Edits to a minibinder against a HicA family toxin

The target is a HicA family toxin from a type II toxin-antitoxin system of Bacillota. The site spans several of its strands, the adjoining loops and part of a helix.

Target sequence: MSKIEKLIAKIENYKSGNKIEFSDLEKYLKYSGFKKKKQNGTSHVIFTHDLLDRPFPIPKHGNSVKEVYVKKAVELVEEINYRKEER

Starting minibinder, 94 residues: QSLADELRNLRRAFERYKRIRKKYKKKAKKYRRRLFRAIKNAFDAFDRYLRENPGSDSDEYRELLKRFFYLYVDVFGFLLKLGDSDDYNIDNYQ

Every structure and every effect on binding here is a computational judgement, not a measurement. Each variant is made from the best design so far and compared with it.

1. The D91E variant is predicted to bind about as tightly as the starting design. The edit lengthens an acidic side chain in a binder loop. Neither design has a reliable placement on the target, so no contacts can be assigned, and Asp91 stays.

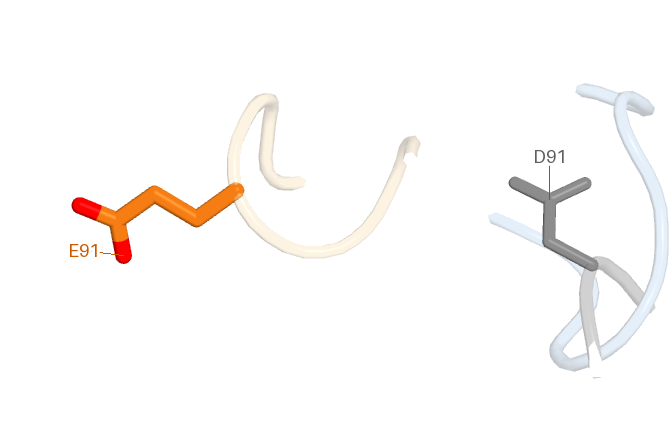
D91E, with the old binder overlaid on the new pose, the old side chain gray and the new one orange; target residues, blue when shown, are too distant to draw. The close-ups each come from a single predicted structure, whose polar contacts are dashed; some don't hold up in repeat predictions, and the text doesn't count them.

2. Introducing D47A is predicted to lower binding. It removes a negative charge from the binder's second helix, but the pose is uncertain before and after, leaving the cause open. Asp47 stays.

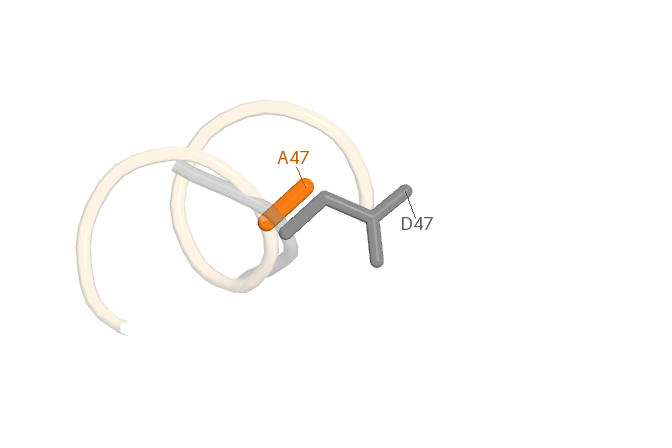
D47A, with the old binder overlaid on the new pose and no target residue near enough to draw.

3. V73I is expected to leave the strength of the complex about unchanged. One branched, hydrophobic side chain replaces another in the binder's third helix, and the placement remains unresolved. The edit is not kept.

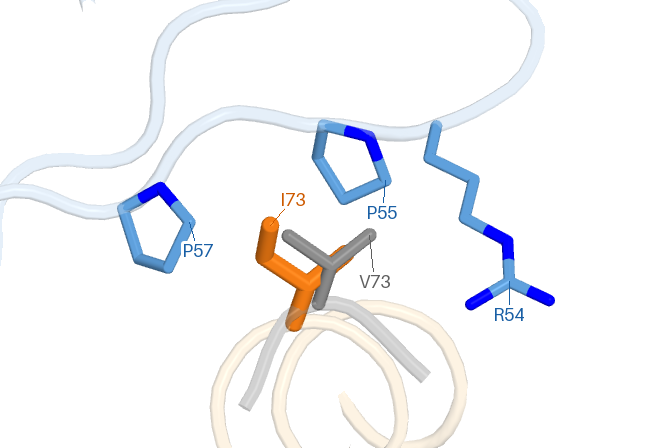
V73I with target Arg54, Pro55 and Pro57.

4. It would seem that L65A leaves predicted affinity lower. Alanine removes hydrophobic bulk from the third helix, though without a dependable pose the loss cannot be traced to a target contact. The binder keeps Leu65.

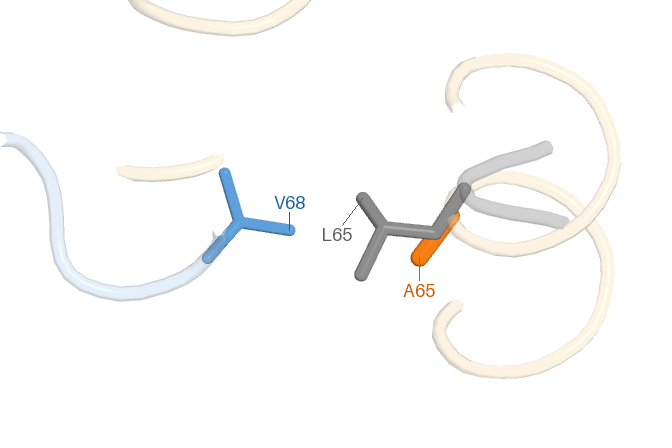
L65A with target Val68.

5. The thing to know about F69N is that it weakens the modelled interaction. A small polar amide replaces an aromatic ring in the third helix. This suggests that the ring is useful, although neither design docks clearly enough to show how. Binder Phe69 stays.

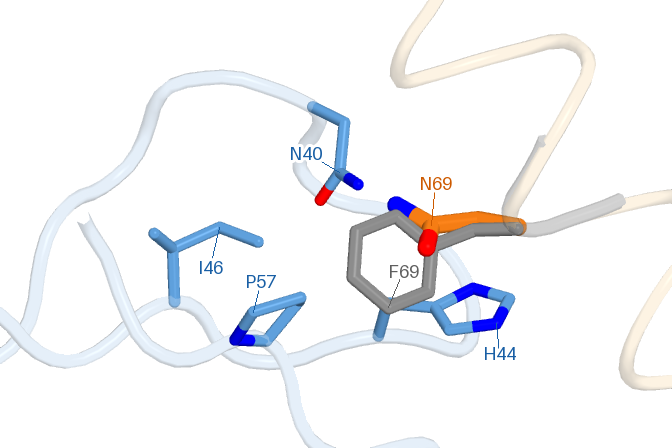
F69N with target Asn40, His44, Ile46 and Pro57, the old binder overlaid on the new pose.

6. For Y72F, the call is that predicted binding is down. Only the hydroxyl of binder Tyr72, in the third helix, is removed, and the uncertain poses do not reveal its role. The starting design remains the best so far.

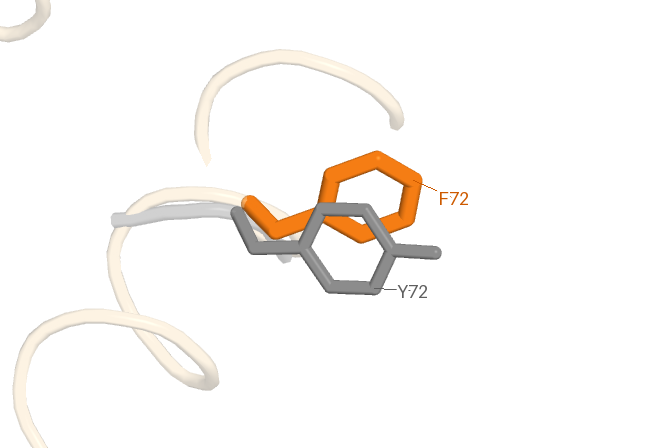
Y72F, with the old binder overlaid on the new pose and no target residue within drawing range.

7. The V73G variant is predicted to bind far more tightly than the starting design. The binder now takes a well-defined pose, with Gly73 of its third helix just brushing target Arg54, Pro55 and Pro57. Since valine and isoleucine fare alike here, a likely reading is that both obstruct the approach to the target, while glycine leaves room. V73G is carried forward.

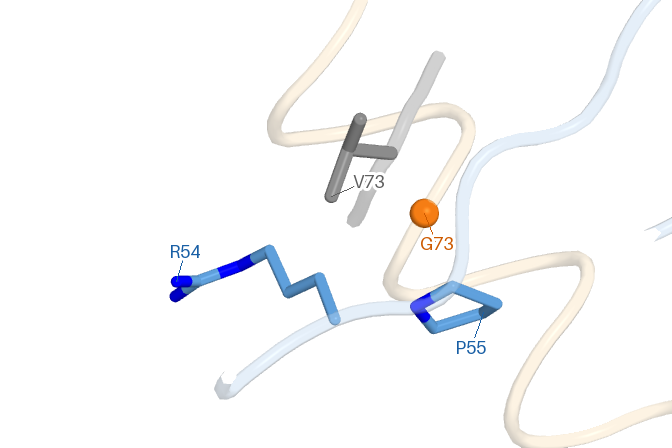
V73G with target Arg54 and Pro55.

8. Introducing F68Y is predicted to raise binding. In the binder's third helix, Phe68 only grazes target Tyr69, and the new Tyr68 grazes target His44 as well. Elsewhere, binder Tyr72 loses its packing against target His44 and Pro57, and binder Arg51 comes near target Lys66, another positive charge. These contacts do not readily explain the gain, though a hydroxyl may suit the polar rings nearby. F68Y is kept alongside V73G.

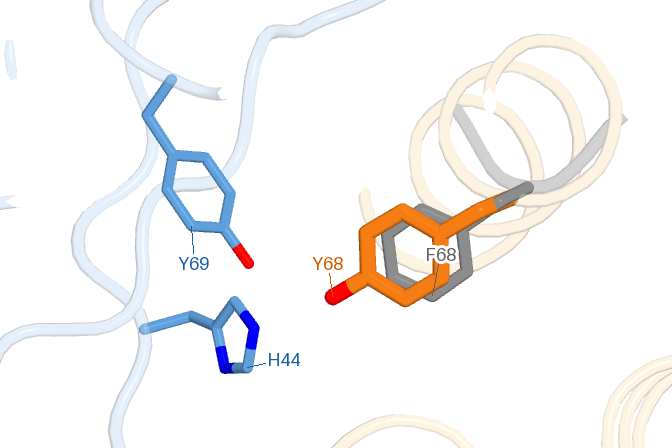
F68Y with target His44 and Tyr69.

9. L80Q is expected to weaken the complex. Binder Leu80, in the third helix, rests against target Lys37 and Ile46, whereas glutamine keeps only Ile46. Leucine probably makes a better partner for the isoleucine and the hydrocarbon stem of the lysine than a polar amide does. Leu80 stays.

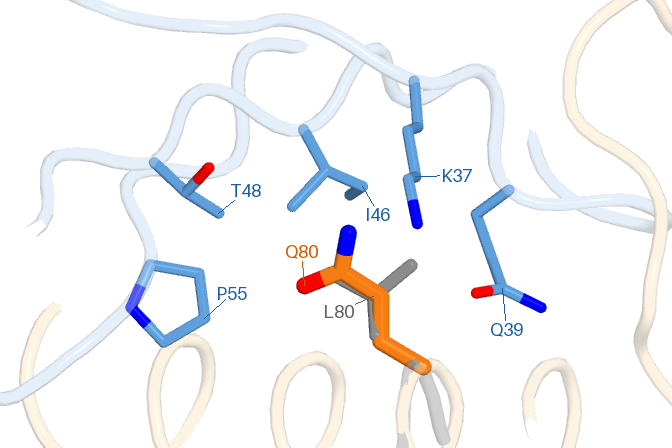
L80Q with target Lys37, Gln39, Ile46, Thr48 and Pro55.

10. F36L appears to leave predicted affinity about where it was. Binder Phe36, in the second helix, covers target loop residues Gly41 and Thr42, while leucine reaches only Gly41. New packing elsewhere may compensate: binder Tyr68, Tyr72 and Leu80 settle against target Tyr69, His44 and Pro55, respectively. The edit is not kept.

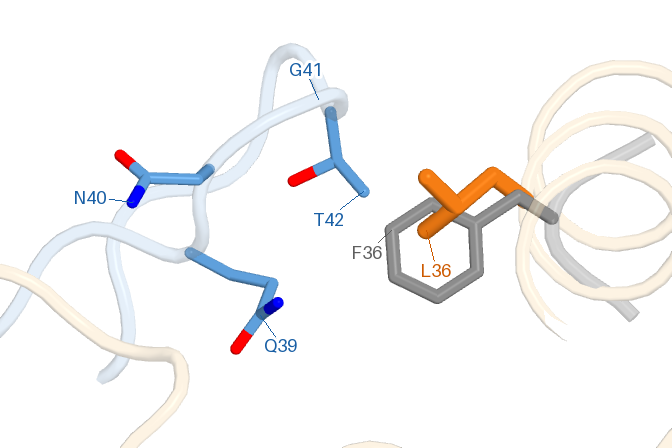
F36L with target Gln39, Asn40, Gly41 and Thr42.

11. The point about F69L is that it weakens the predicted interaction. Binder Phe69 nestles among target Phe56, Val68, Tyr69 and Lys72, and leucine retains only Lys72. Binder Leu50 also loses target Val68. Binder Tyr72 gains packing against target His44, and binder Arg51 moves away from target Lys66, but these changes apparently fall short. Hydrophobicity alone seems insufficient in a patch that suits a broad ring, and Phe69 stays.

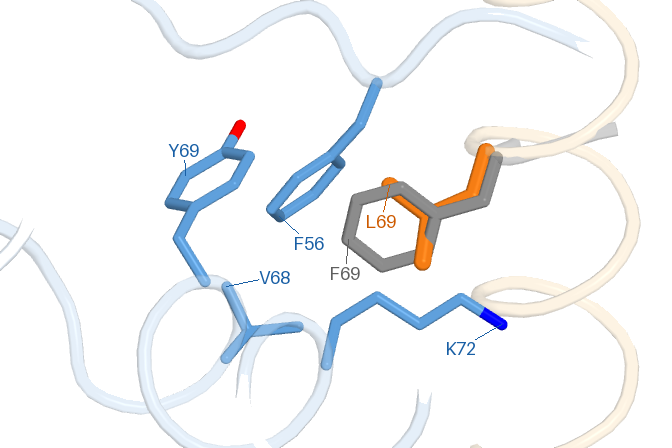
F69L with target Phe56, Val68, Tyr69 and Lys72.

12. The call for F43E is that predicted binding is up by a large margin. Binder Phe43, in the second helix, lies against target His44, Pro59 and His61. Glutamate gives up His44, keeps Pro59 and forms a hydrogen bond to His61, which suggests that this spot prefers a polar partner to a bulky ring. Binder Asp47 and Tyr68 also gain packing against target Lys66 and Tyr69, respectively, and binder Arg51 no longer sits near the like charge of that lysine. F43E joins the best design so far.

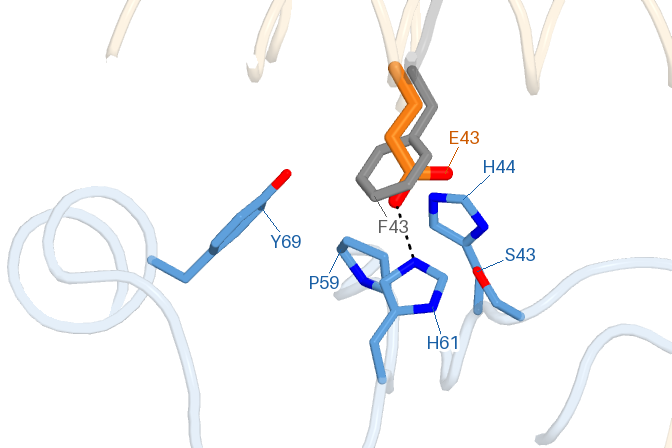
F43E with target Ser43, His44, Pro59, His61 and Tyr69.

13. The Y70E variant is predicted to bind about as tightly as the best design so far. Binder Tyr70, in the third helix, both lies against target Arg54 and hydrogen-bonds to it. Glutamate keeps only the packing, despite its complementary charge. Binder Asp74 gains packing against the same arginine, while binder Asp47 and Tyr68 lose theirs against target Lys66 and Tyr69. The changes may roughly cancel, and Tyr70 stays.

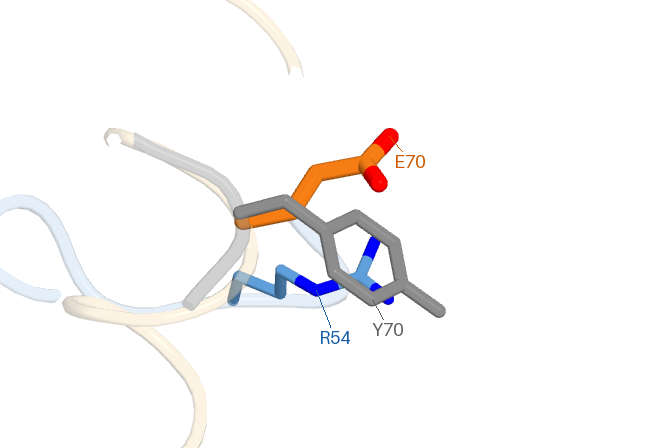
Y70E with target Arg54.

14. Introducing A13E is predicted to lower binding sharply. Neither residue at this position in the binder's first helix makes a lasting target contact. The only new contact, a backbone hydrogen bond between binder Tyr70 and target Arg54, does not explain the drop. A larger, charged side chain may disturb the packing of the binder's own helices. Ala13 stays.

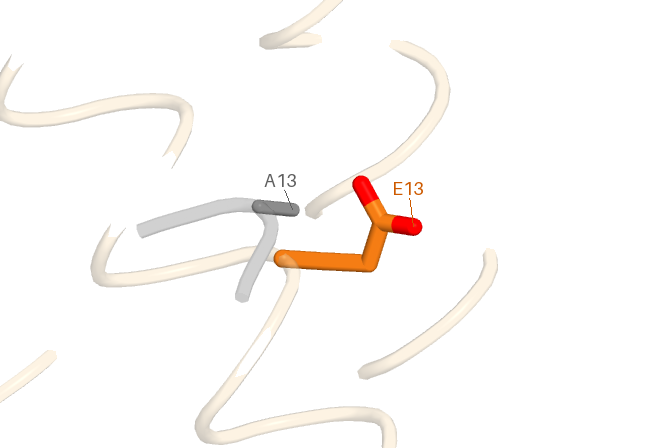
A13E, with no target residue near enough to draw.

15. D87Y is expected to leave the complex about as strong as before. Neither aspartate nor tyrosine in this binder loop engages the target consistently, which probably accounts for the tolerance. Asp87 stays.

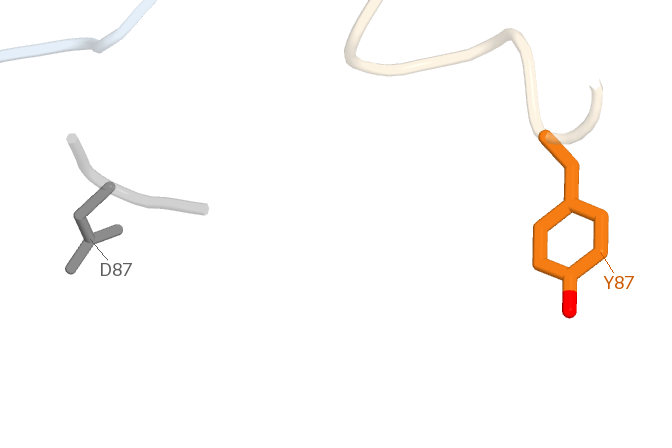
D87Y, with the old binder overlaid on the new pose and no target residue close enough to show.

16. It would seem that F36L, now made in the design carrying Glu43, leaves predicted affinity much as it was. Leucine again keeps target Gly41 and loses Thr42, this time with no gains elsewhere, so the ring's contact with Thr42 probably adds little. The edit is not kept.

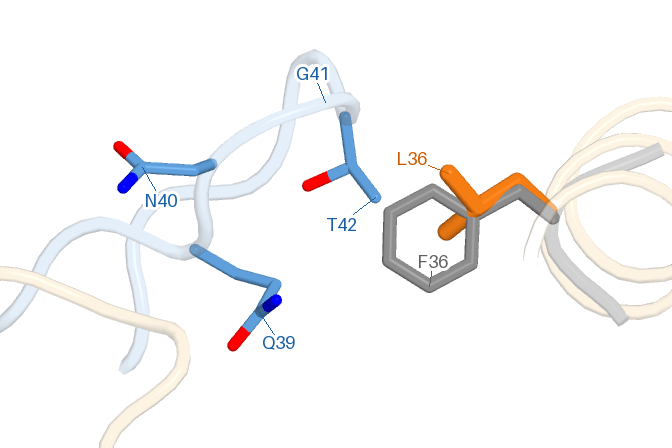
F36L with target Gln39, Asn40, Gly41 and Thr42.

The best design overall is F43E/F68Y/V73G. It has a confidently modelled interface and is predicted to bind far better than the start.

Final sequence: QSLADELRNLRRAFERYKRIRKKYKKKAKKYRRRLFRAIKNAEDAFDRYLRENPGSDSDEYRELLKRYFYLYGDVFGFLLKLGDSDDYNIDNYQ

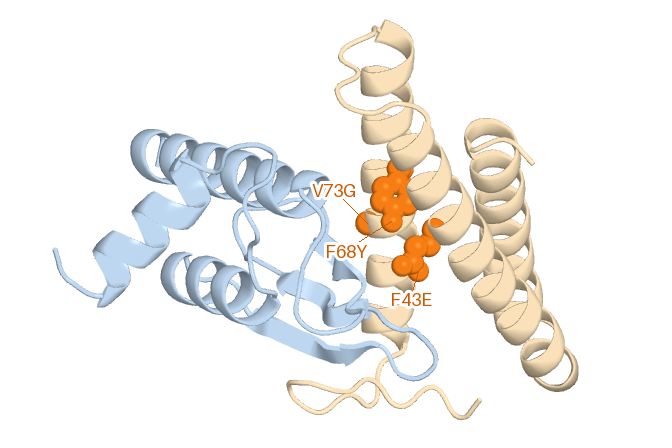
The whole final complex, with the target pale blue, the binder pale orange and side chains that differ from the start as orange spheres.

The predictions favor a binder whose third helix lies close against the target, with glycine at position 73 and large hydrophobic side chains around it. Binder Phe69 fills the patch at target Phe56, Val68, Tyr69 and Lys72, and binder Leu80 meets target Lys37 and Ile46. Binder Phe76, which no variant tests, spans target Gln39, Thr42, His44, Ile46 and Pro57. From the second helix, the likewise untested Phe46 and Leu50 cover target Val68, while binder position 36 accepts phenylalanine or leucine.

Among polar contacts, the predictions favor binder Glu43 and Tyr68, which in the final model hydrogen-bond to target His61 and Tyr69, respectively. Target Arg54 takes a salt bridge from binder Asp74 and a hydrogen bond from binder Tyr70, although glutamate at 70 does about as well.

In the binder, the predictions disfavor valine or isoleucine at 73, loss of the ring at 69, glutamine at 80, phenylalanine at 43 and glutamate at 13, even though that last position makes no lasting target contact. They also favor keeping Asp47, Leu65 and Tyr72, on the weaker evidence of designs whose poses are uncertain.